User: The surface this binder covers mixes helix, strand and loop residues, with greasy patches lying beside charged ones. It belongs to a nuclear transport factor 2 family protein from Hyphomicrobiales, and the binder is a nanobody. Numbering simply runs along each chain as shown.
Target sequence: MAKMDMDGLWMVERAFWLDGVEAYEANLHDEAVMVFPGLGILDREAIIDSIRHAPRWTQLEMSDQRAITAGTTAVLAYAAEGRREGAEPYRARCISTYVKRPEGWRMISHQQTPV
Starting nanobody sequence: QVQLVESGGGLVQAGDSLRLSCAASGRTGGRYPMGWFRQALGKEREFVAVINWKGDNTYYTDSVKGRFTISRDNAKNTVYLQMNSLKPEDTAVYYCARIYLRMGFDVDSPDDVEYWGQGTQVTVSS

Structure prediction before any mutation:
Amino acid sequence: MAKMDMDGLWMVERAFWLDGVEAYEANLHDEAVMVFPGLGILDREAIIDSIRHAPRWTQLEMSDQRAITAGTTAVLAYAAEGRREGAEPYRARCISTYVKRPEGWRMISHQQTPV
Amino acid sequence: QVQLVESGGGLVQAGDSLRLSCAASGRTGGRYPMGWFRQALGKEREFVAVINWKGDNTYYTDSVKGRFTISRDNAKNTVYLQMNSLKPEDTAVYYCARIYLRMGFDVDSPDDVEYWGQGTQVTVSS
């Protein structure tokens, strides 16, 4: 995968944290799932319903970034530190999987493990 | 605009049980997790339990695990907290909560709560 394509996926990953529901609507695969601590497996509709009015993270630091490609699949793994007004930073290790579609890359799964 | 109204609190003895209810009204559509938090006098509001919208995944703070059970009835827009083997340490105002989901979700944090209930007092005598 070209270096510029990978930089684009890292920007999309950041958008899931920092931007509004429009980033989810634009970049989630139709059959995307997310696994959250304590809540099991959520499908695209549940994710969109919840995020629509959720407050955004104000800052995100990503470290230990790894990117793996296999054909039309890309996996991003990273350590995240998210900050929000009036709260302690949130820390987790995350993995997200993207698949290439005719219309562009779409996230098909995400999981986070709180540290 | 959603309103959450808790009920079922009261004064009980250590070892007793109570069942709290939280009725939601207003714009109650969508697939939101629901939870319970509590606040003891002089302390910060703390996480107690959460349930996903389907009702098939739950998570509890360590101090209540095995004693408390969260459940929901989506047809009634109601969430319950069954509290067994109550201890004086469980004394607090209990708040029902409707919870945001987003990337970076923090299940223990009150900062992920969209709507809070008014609270119901639970007092456990020794």
């Amino acid at each position: 995968m070209a270096k510029m394509d990978m930089d684009g996926l890292w920007m999309v990953e950041r958008a899931f944290w920092l931007d509004g529901v429009e980033a989810y609507e634009a970049n989630l695969h139709d059959e995307a799932v997310m696994v959250f601590p304590g809540l099991g497996i959520l499908d695209r509709e549940a994710i969109i319903d919840s995020i629509r009015h959720a407050p955004r993270w104000t800052q995100l630091e990503m470290s230990d970034q790894r990117a793996i490609t296999a054909g039309t699949t890309a996996v991003l793994a990273y350590a995240a530190e998210g900050r929000r007004e009036g709260a302690e930073p949130y820390r987790a290790r995350c993995i997200s999987t993207y698949v290439k579609r005719p219309e562009g890359w779409r996230m098909i799964s995400h999981q986070q493990t709180p540290v | 605009q959603v309103q959450l109204v808790e009920s079922g609190g009261g004064l009980v003895q250590a070892g007793d049980s109570l069942r709290l209810s939280c009725a939601a009204s207003g714009r109650t559509g969508g697939r939101y997790p629901m939870g319970w938090f509590r606040q003891a006098l002089g302390k910060e509001r703390e996480f107690v339990a959460v349930i996903n919208w389907k009702g098939d995944n739950t998570y509890y703070t360590d101090s209540v695990k095995g004693r408390f059970t969260i459940s929901r009835d989506n047809a009634k827009n109601t969430v319950y907290l069954q509290m067994n083997s109550l201890k004086p340490e469980d004394t607090a105002v209990y708040y029902c909560a409707r919870i945001y989901l987003r990337m970076g979700f923090d299940v223990d944090s009150p900062d992920d709560v969209e709507y809070w209930g008014q609270g119901t007092q639970v007092t456990v005598s020794s």
What holds the two together at the outset?

Reply: Everything here, structures and binding outcomes alike, is computed by models; none of it is measured. In the starting model, CDR3 does most of the work. The binder's M103 packs on the target's F16, W17, Y24 and H110, while L101 and F105 cover F36 and L39. CDR1 brings R31 to the target's E45, and CDR2 lays V50 and N57 on L39. This design is the first baseline.

User: Take Y32D + R102Y, one edit in CDR1 and one in CDR3. Does this candidate bind the target more tightly than the baseline does?

Reply: No, less tightly, by prediction, so the baseline stays. Y32 packs on the target's D49 and S50, and its side chain hydrogen-bonds to the D49 backbone; D32 keeps only a hydrogen bond to S50. R102 packs on I51, A54 and W57, bonds to the P55 backbone and sits near the like-charged R84. Y102 still packs there, adds R56 and hydrogen-bonds to R84. An acid placed near the target's acidic D49 is a likely handicap, though the two edits can't be separated.

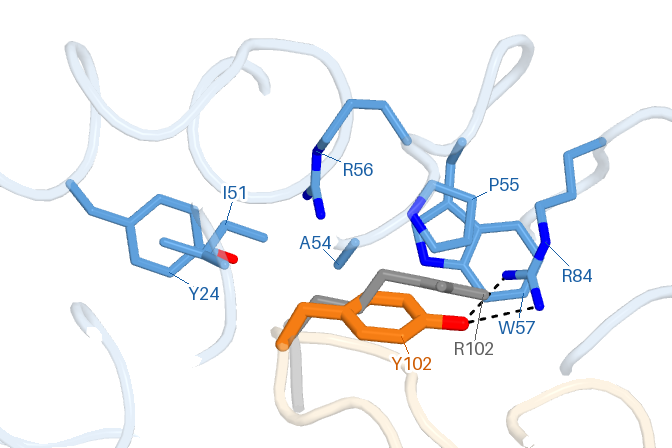
R102Y, old side chain gray and new one orange, near the target's I51, A54, W57 and R84 in blue. The close-ups each come from a single predicted structure, whose polar contacts are dashed; the text follows the consensus of the predictions, so the two can differ.

User: Is binding impaired by G30A + D106L?

Reply: Yes, it is predicted to be badly impaired, and the baseline stays. G30 makes only marginal contact with the target's D49, whereas D106 packs on Y90. For the new pair, the model doesn't settle on a reliable placement, so there are no new contacts to compare. The cause stays open, as does each edit's share.

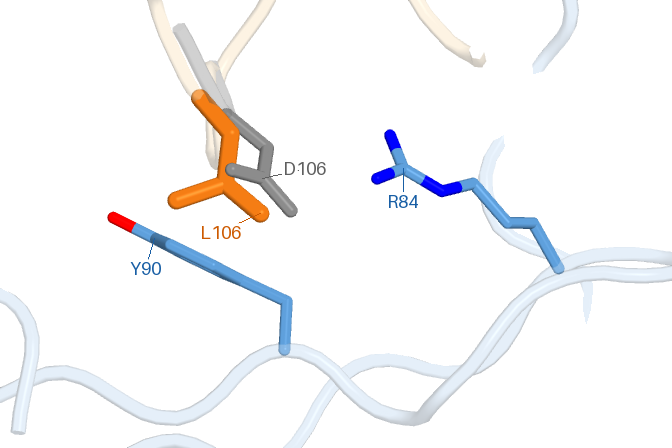
D106L in CDR3, with the target's R84 and Y90.

User: Up, down or flat: how does R102L + F105M affect binding?

Reply: Down, and by a lot, in the prediction. The baseline is unchanged. R102 has the contacts already described around the target's I51, A54, P55 and W57. F105 packs on F36 and L39, and its backbone hydrogen-bonds to Y90 and Q112. The candidate has no trustworthy modelled placement, so what L102 and M105 would touch is unknown. Swapping an aromatic ring for a flexible chain at 105 may contribute, but the edits came together.

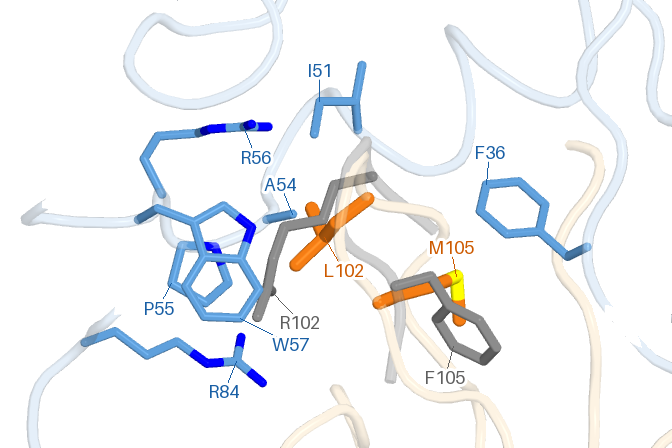
R102L and F105M, with the target's F36, I51, A54, W57 and R84.

User: Judge P33K + D106S: does binding to the target drop?

Reply: Yes, it is predicted to drop sharply, and the baseline holds. P33 packs on the target's L39, and D106 on Y90. Again the model gives no dependable placement for the new side chains. A charged lysine is a plausible misfit beside greasy L39, but D106S changes at the same time and could share the blame.

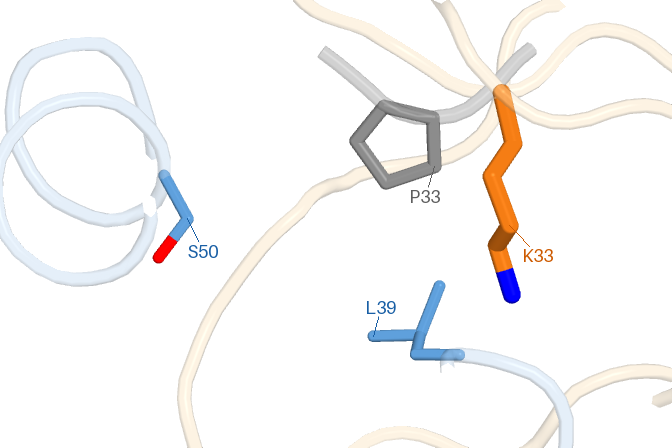
P33K in CDR1, with the target's L39 and S50.

User: Now Y32F alone. Does it bind more tightly than the baseline?

Reply: No, just about as tightly, according to the prediction, so it isn't carried forward. Y32's hydrogen bond to the target's D49 backbone disappears, and F32 packs on S50 and H53 instead of D49 and S50. Elsewhere, the binder's D111 loses its salt bridge with R84. The likely reading is that the aromatic ring matters more here than the hydroxyl.

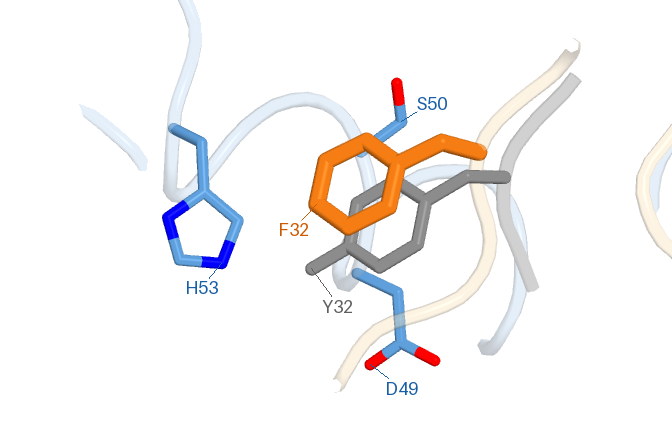
Y32F in CDR1, with the target's D49, S50 and H53.

User: Is binding impaired by R31S + F105L?

Reply: Yes, impaired, the model predicts, and the baseline stays. R31 packs on the target's E45 and A46, forms a salt bridge with E45 and makes a backbone hydrogen bond to S50; S31 only packs on A46. L105 still packs on F36 and L39 and keeps its backbone bond to Y90, but not the one to Q112. Losing the positive charge opposite E45 is a reasonable suspect, with F105L as a possible accomplice.

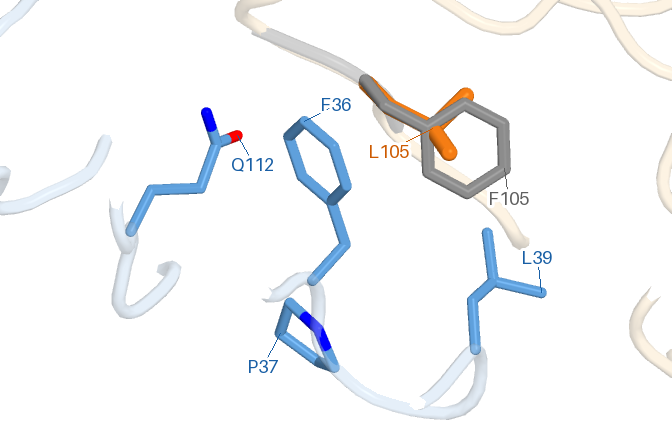
F105L in CDR3, with the target's F36, P37, L39 and Q112.

User: Up, down or flat for L101V + R102M, neighbors in CDR3?

Reply: Up, in the prediction, and this candidate becomes the new baseline. V101 packs on the same target residues as L101: F36, L39, L42 and S50. M102 packs only on P55, giving up most of R102's contacts. Nearby, D111 gains a backbone hydrogen bond to R84 and a side-chain one to the E88 backbone, while R31, M103 and F105 each lose a backbone bond. Removing a positive charge from beside R84 may help, although R102Y and R102L also did that, in losing pairs.

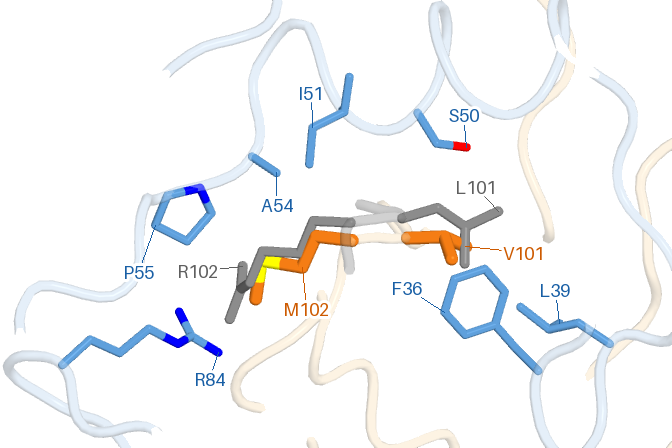
L101V and R102M, with the target's F36, L39, A54, P55 and R84.

User: From that new baseline, judge V50A + Y100M: does binding drop?

Reply: Yes, it is predicted to drop, and the baseline stays. V50 packs on the target's L39, and A50 scarcely reaches it. M100 packs on A54 and P55 just as Y100 does. V101 also comes off L39, M102 off P55 and D106 off Y90, while V107 gains L39. The smaller side chain at 50 probably costs greasy contact, but Y100M can't be cleared.

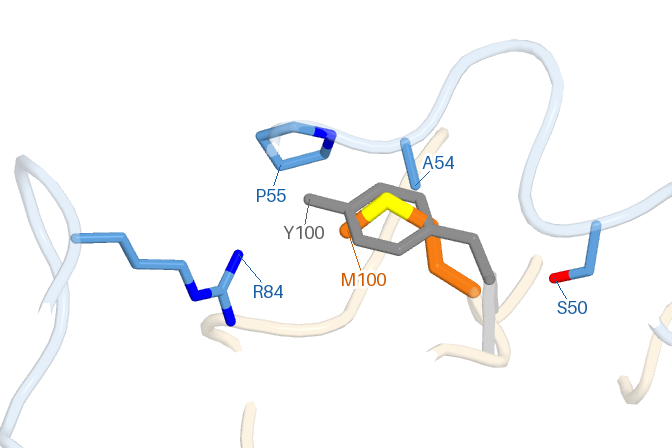
Y100M in CDR3, with the target's S50, A54, P55 and R84.

User: Does Y100R + F105Y bind the target more tightly than the baseline?

Reply: No, less tightly, as predicted, and the baseline stays. R100 still packs on the target's A54 and P55 but brings a positive charge close to R84. Y105 keeps F105's packing on F36 and L39 and its backbone bond to Y90, and gains one to Q112. M102 loses P55, and D111 loses the E88 backbone. Like charges repelling near R84 is the simplest suspicion, without proof that F105Y is harmless.

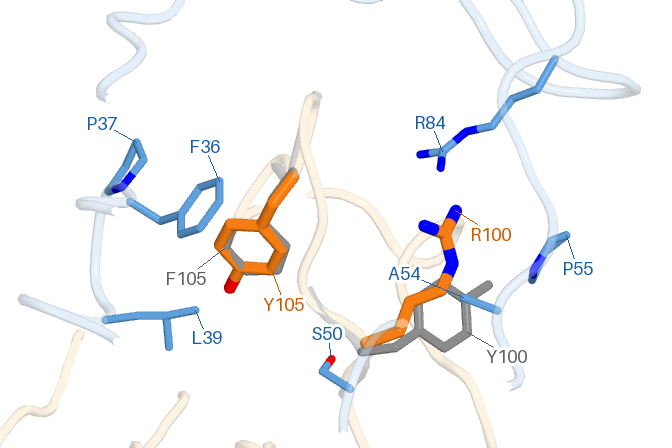
Y100R and F105Y, with the target's F36, L39, A54, P55 and R84.

User: Is binding impaired by V101L + M102Y?

Reply: Yes, heavily, in the prediction. The baseline is kept. V101 packs on the target's F36, L39, L42 and S50, and M102 on P55. No reliable placement emerges for L101 and Y102, so the contacts can't say why, or which edit matters more.

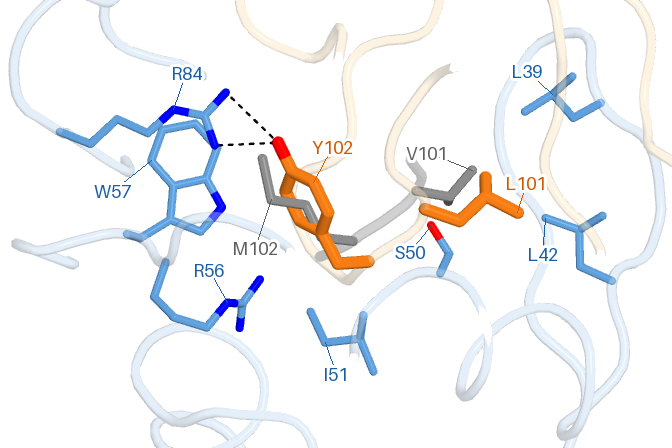
V101L and M102Y, with the target's L39, L42, I51, W57 and R84.

User: Up, down or flat for Y32F + Y100F?

Reply: Up, the model predicts, and this pair is the new baseline. F32 loses the hydrogen bond to the target's D49 backbone but packs on D49, S50 and H53. F100 keeps Y100's packing on A54 and P55. V107 gains G38, and V101 loses S50. Both edits keep the ring and drop a polar hydroxyl, which may suit these packing contacts. Y32F alone was flat on the starting design, but here the two aren't separated.

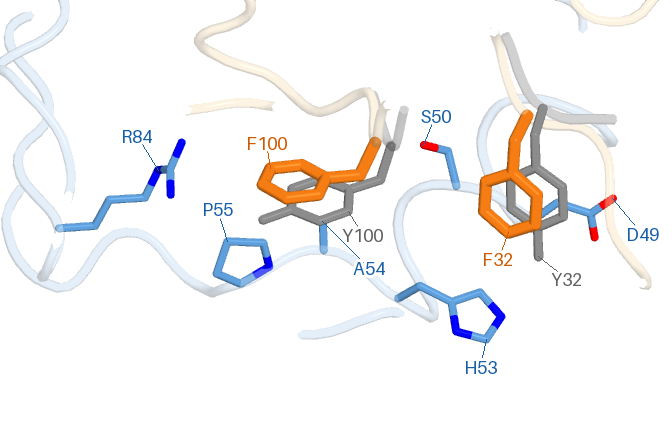
Y32F and Y100F, with the target's D49, S50, H53, A54 and P55.

User: Judge F32H + V101L: does binding drop?

Reply: Yes, a large drop is predicted, and the baseline stays. F32 packs on the target's D49, S50 and H53; H32 has only faint contact with D49 and S50. L101 keeps L39, L42 and the backbone bond to S50 and packs on S50, but leaves F36. V107 also loses G38. Histidine's more polar ring is probably a poorer packing piece, though V101L may add to the loss.

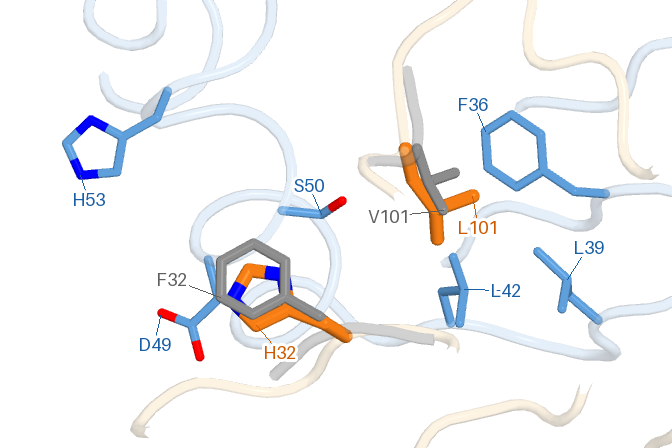
F32H and V101L, with the target's F36, L39, D49, S50 and H53.

User: Does R27S, alone, bind more tightly than the baseline?

Reply: No, about as tightly, by prediction, and the baseline is retained. Neither R27 nor S27 holds any steady contact with the target. That probably explains why exchanging a charged side chain for a small polar one changes so little.

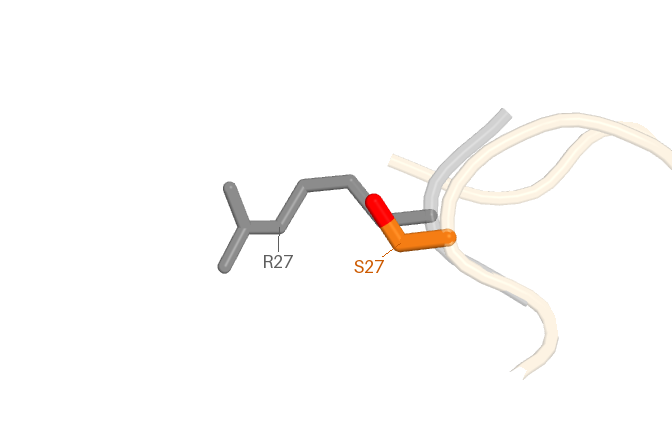
R27S in CDR1, with no target residue close enough to be drawn.

User: Is binding impaired by F100Y + M102Y?

Reply: Yes, severely, in the model's estimate, so the baseline stays. Y100 packs on the target's H53, A54 and P55 and hydrogen-bonds to the H53 backbone, where F100 has only A54 and P55. M102's packing on A54, P55, W57 and R84 gives way to Y102's on I51, A54, R56 and W57, plus a hydrogen bond to R84. M103 loses W17 but gains M34. These contacts look no poorer overall, so they don't explain the fall.

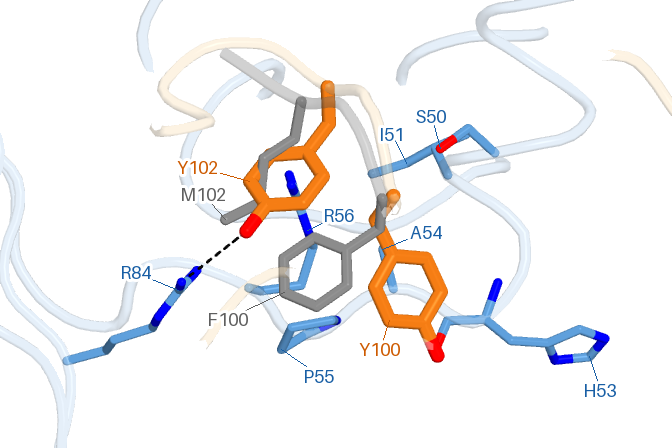
F100Y and M102Y, with the target's I51, H53, A54, P55 and R84.

User: Up, down or flat for Y59L + E114Y?

Reply: Down, by a large predicted margin. The baseline stands. L59 packs on the target's G38, as Y59 does. E114 hardly meets H53, while Y114 packs on it and hydrogen-bonds to it. Other contacts thin out: R31 leaves D49, V101 leaves L39 and M102 leaves A54. Those losses accompany the result, but neither edit clearly accounts for it.

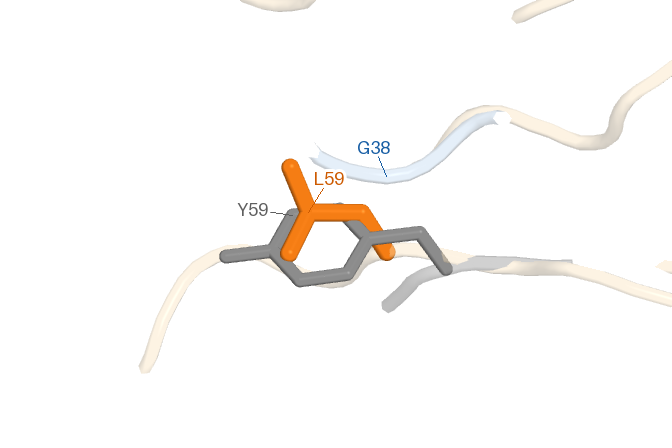
Y59L in CDR2, with the target's G38.

User: Judge M103S, a single edit: does binding drop?

Reply: Yes, it is predicted to drop steeply, and the baseline stays. M103 packs on the target's F16, W17 and H110, and its backbone hydrogen-bonds to W57. The model finds no dependable placement for S103. With nothing else changed, the loss belongs to this edit; a small polar serine probably can't replace methionine's greasy contact.

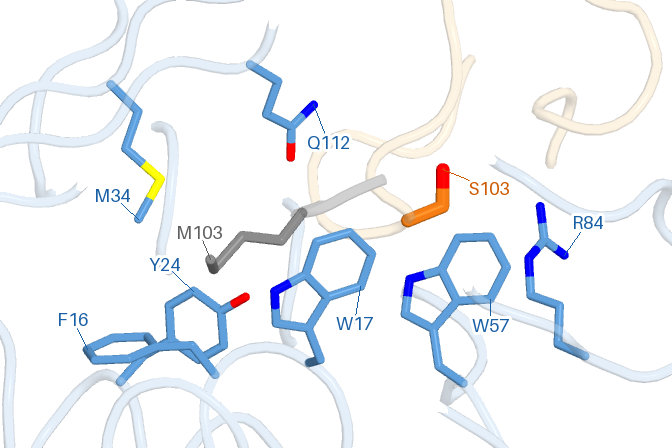
M103S laid onto the earlier design's pose, with the target's F16, W17, Y24 and W57.

User: Does F100G + D112W bind the target more tightly than the baseline?

Reply: No, far less tightly, by prediction, and the baseline stays. F100 packs on the target's A54 and P55, but G100 only grazes S50 and A54. D112's salt bridge with R84 is replaced by W112 packing on P55 and W57. M102 also shifts, from A54 and P55 toward W17 and I51. Glycine has no side chain to pack with, a likely cost, but D112W is not exonerated.

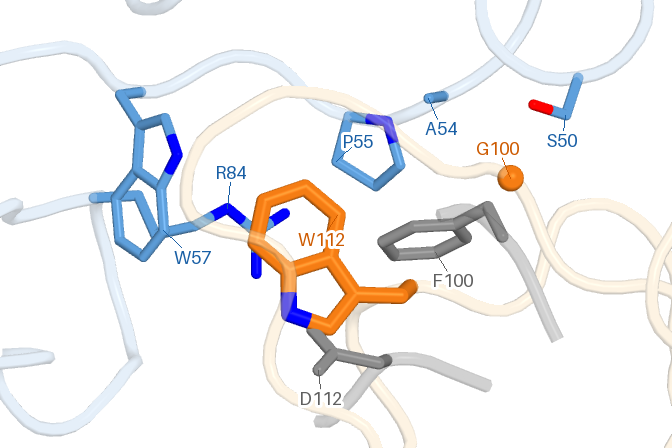
F100G and D112W, with the target's A54, P55, W57 and R84.

User: Is binding impaired by D112N on its own?

Reply: Not at all; it's enhanced, the model predicts, and the candidate becomes the baseline. Yet D112 forms a salt bridge with the target's R84, N112 has only slight contact there, and M102 loses P55. The listed contacts would suggest the opposite, so the gain is unexplained.

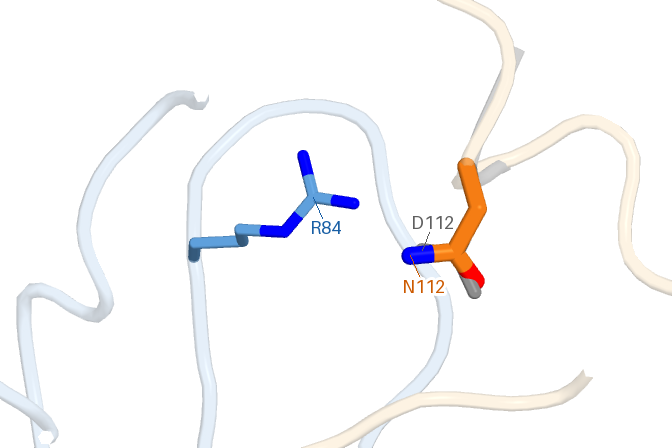
D112N in CDR3, with the target's R84.

User: Which candidate stands best overall, and what does it carry?

Reply: The D112N candidate, which also carries Y32F, Y100F, L101V and R102M. Its predicted binding is far better than the starting design's.
Best nanobody sequence: QVQLVESGGGLVQAGDSLRLSCAASGRTGGRFPMGWFRQALGKEREFVAVINWKGDNTYYTDSVKGRFTISRDNAKNTVYLQMNSLKPEDTAVYYCARIFVMMGFDVDSPDNVEYWGQGTQVTVSS

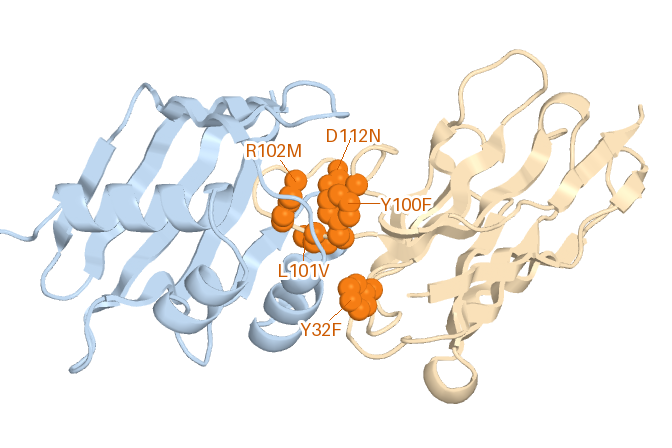
The whole final complex, target pale blue and binder pale orange, with the side chains changed from the start as orange spheres.

User: So what does this target want from a binder?

Reply: The predictions favor a greasy CDR3 core. M103 is the clearest case: it covers the target's F16 and W17, and serine alone there is very costly. At 105, phenylalanine sits over F36 and L39; methionine, leucine and tyrosine all appear in losing pairs. Position 101 needs a greasy side chain, with valine in the best design and leucine less certain.

Near A54 and P55, the predictions favor phenylalanine at 100; methionine, arginine and glycine there all came in losing pairs. Methionine at 102 belongs to a winning pair, while tyrosine there loses in three different pairs. Extra positive charge near the target's R84 looks unwise, yet losing the acid at 112 helps, so charge matching alone is a poor guide.

In CDR1, position 32 suits an uncharged aromatic ring beside D49, S50 and H53, with aspartate and histidine both in losing pairs. R31 offers positive charge to the target's D43 and E45, and is worth keeping. P33 and V50 give L39 greasy contact; lysine at 33 and alanine at 50 are best avoided, though neither was tried alone. Position 27 appears free to vary. Above all, extra contacts don't guarantee better predicted binding, as the double tyrosine at 100 and 102 shows.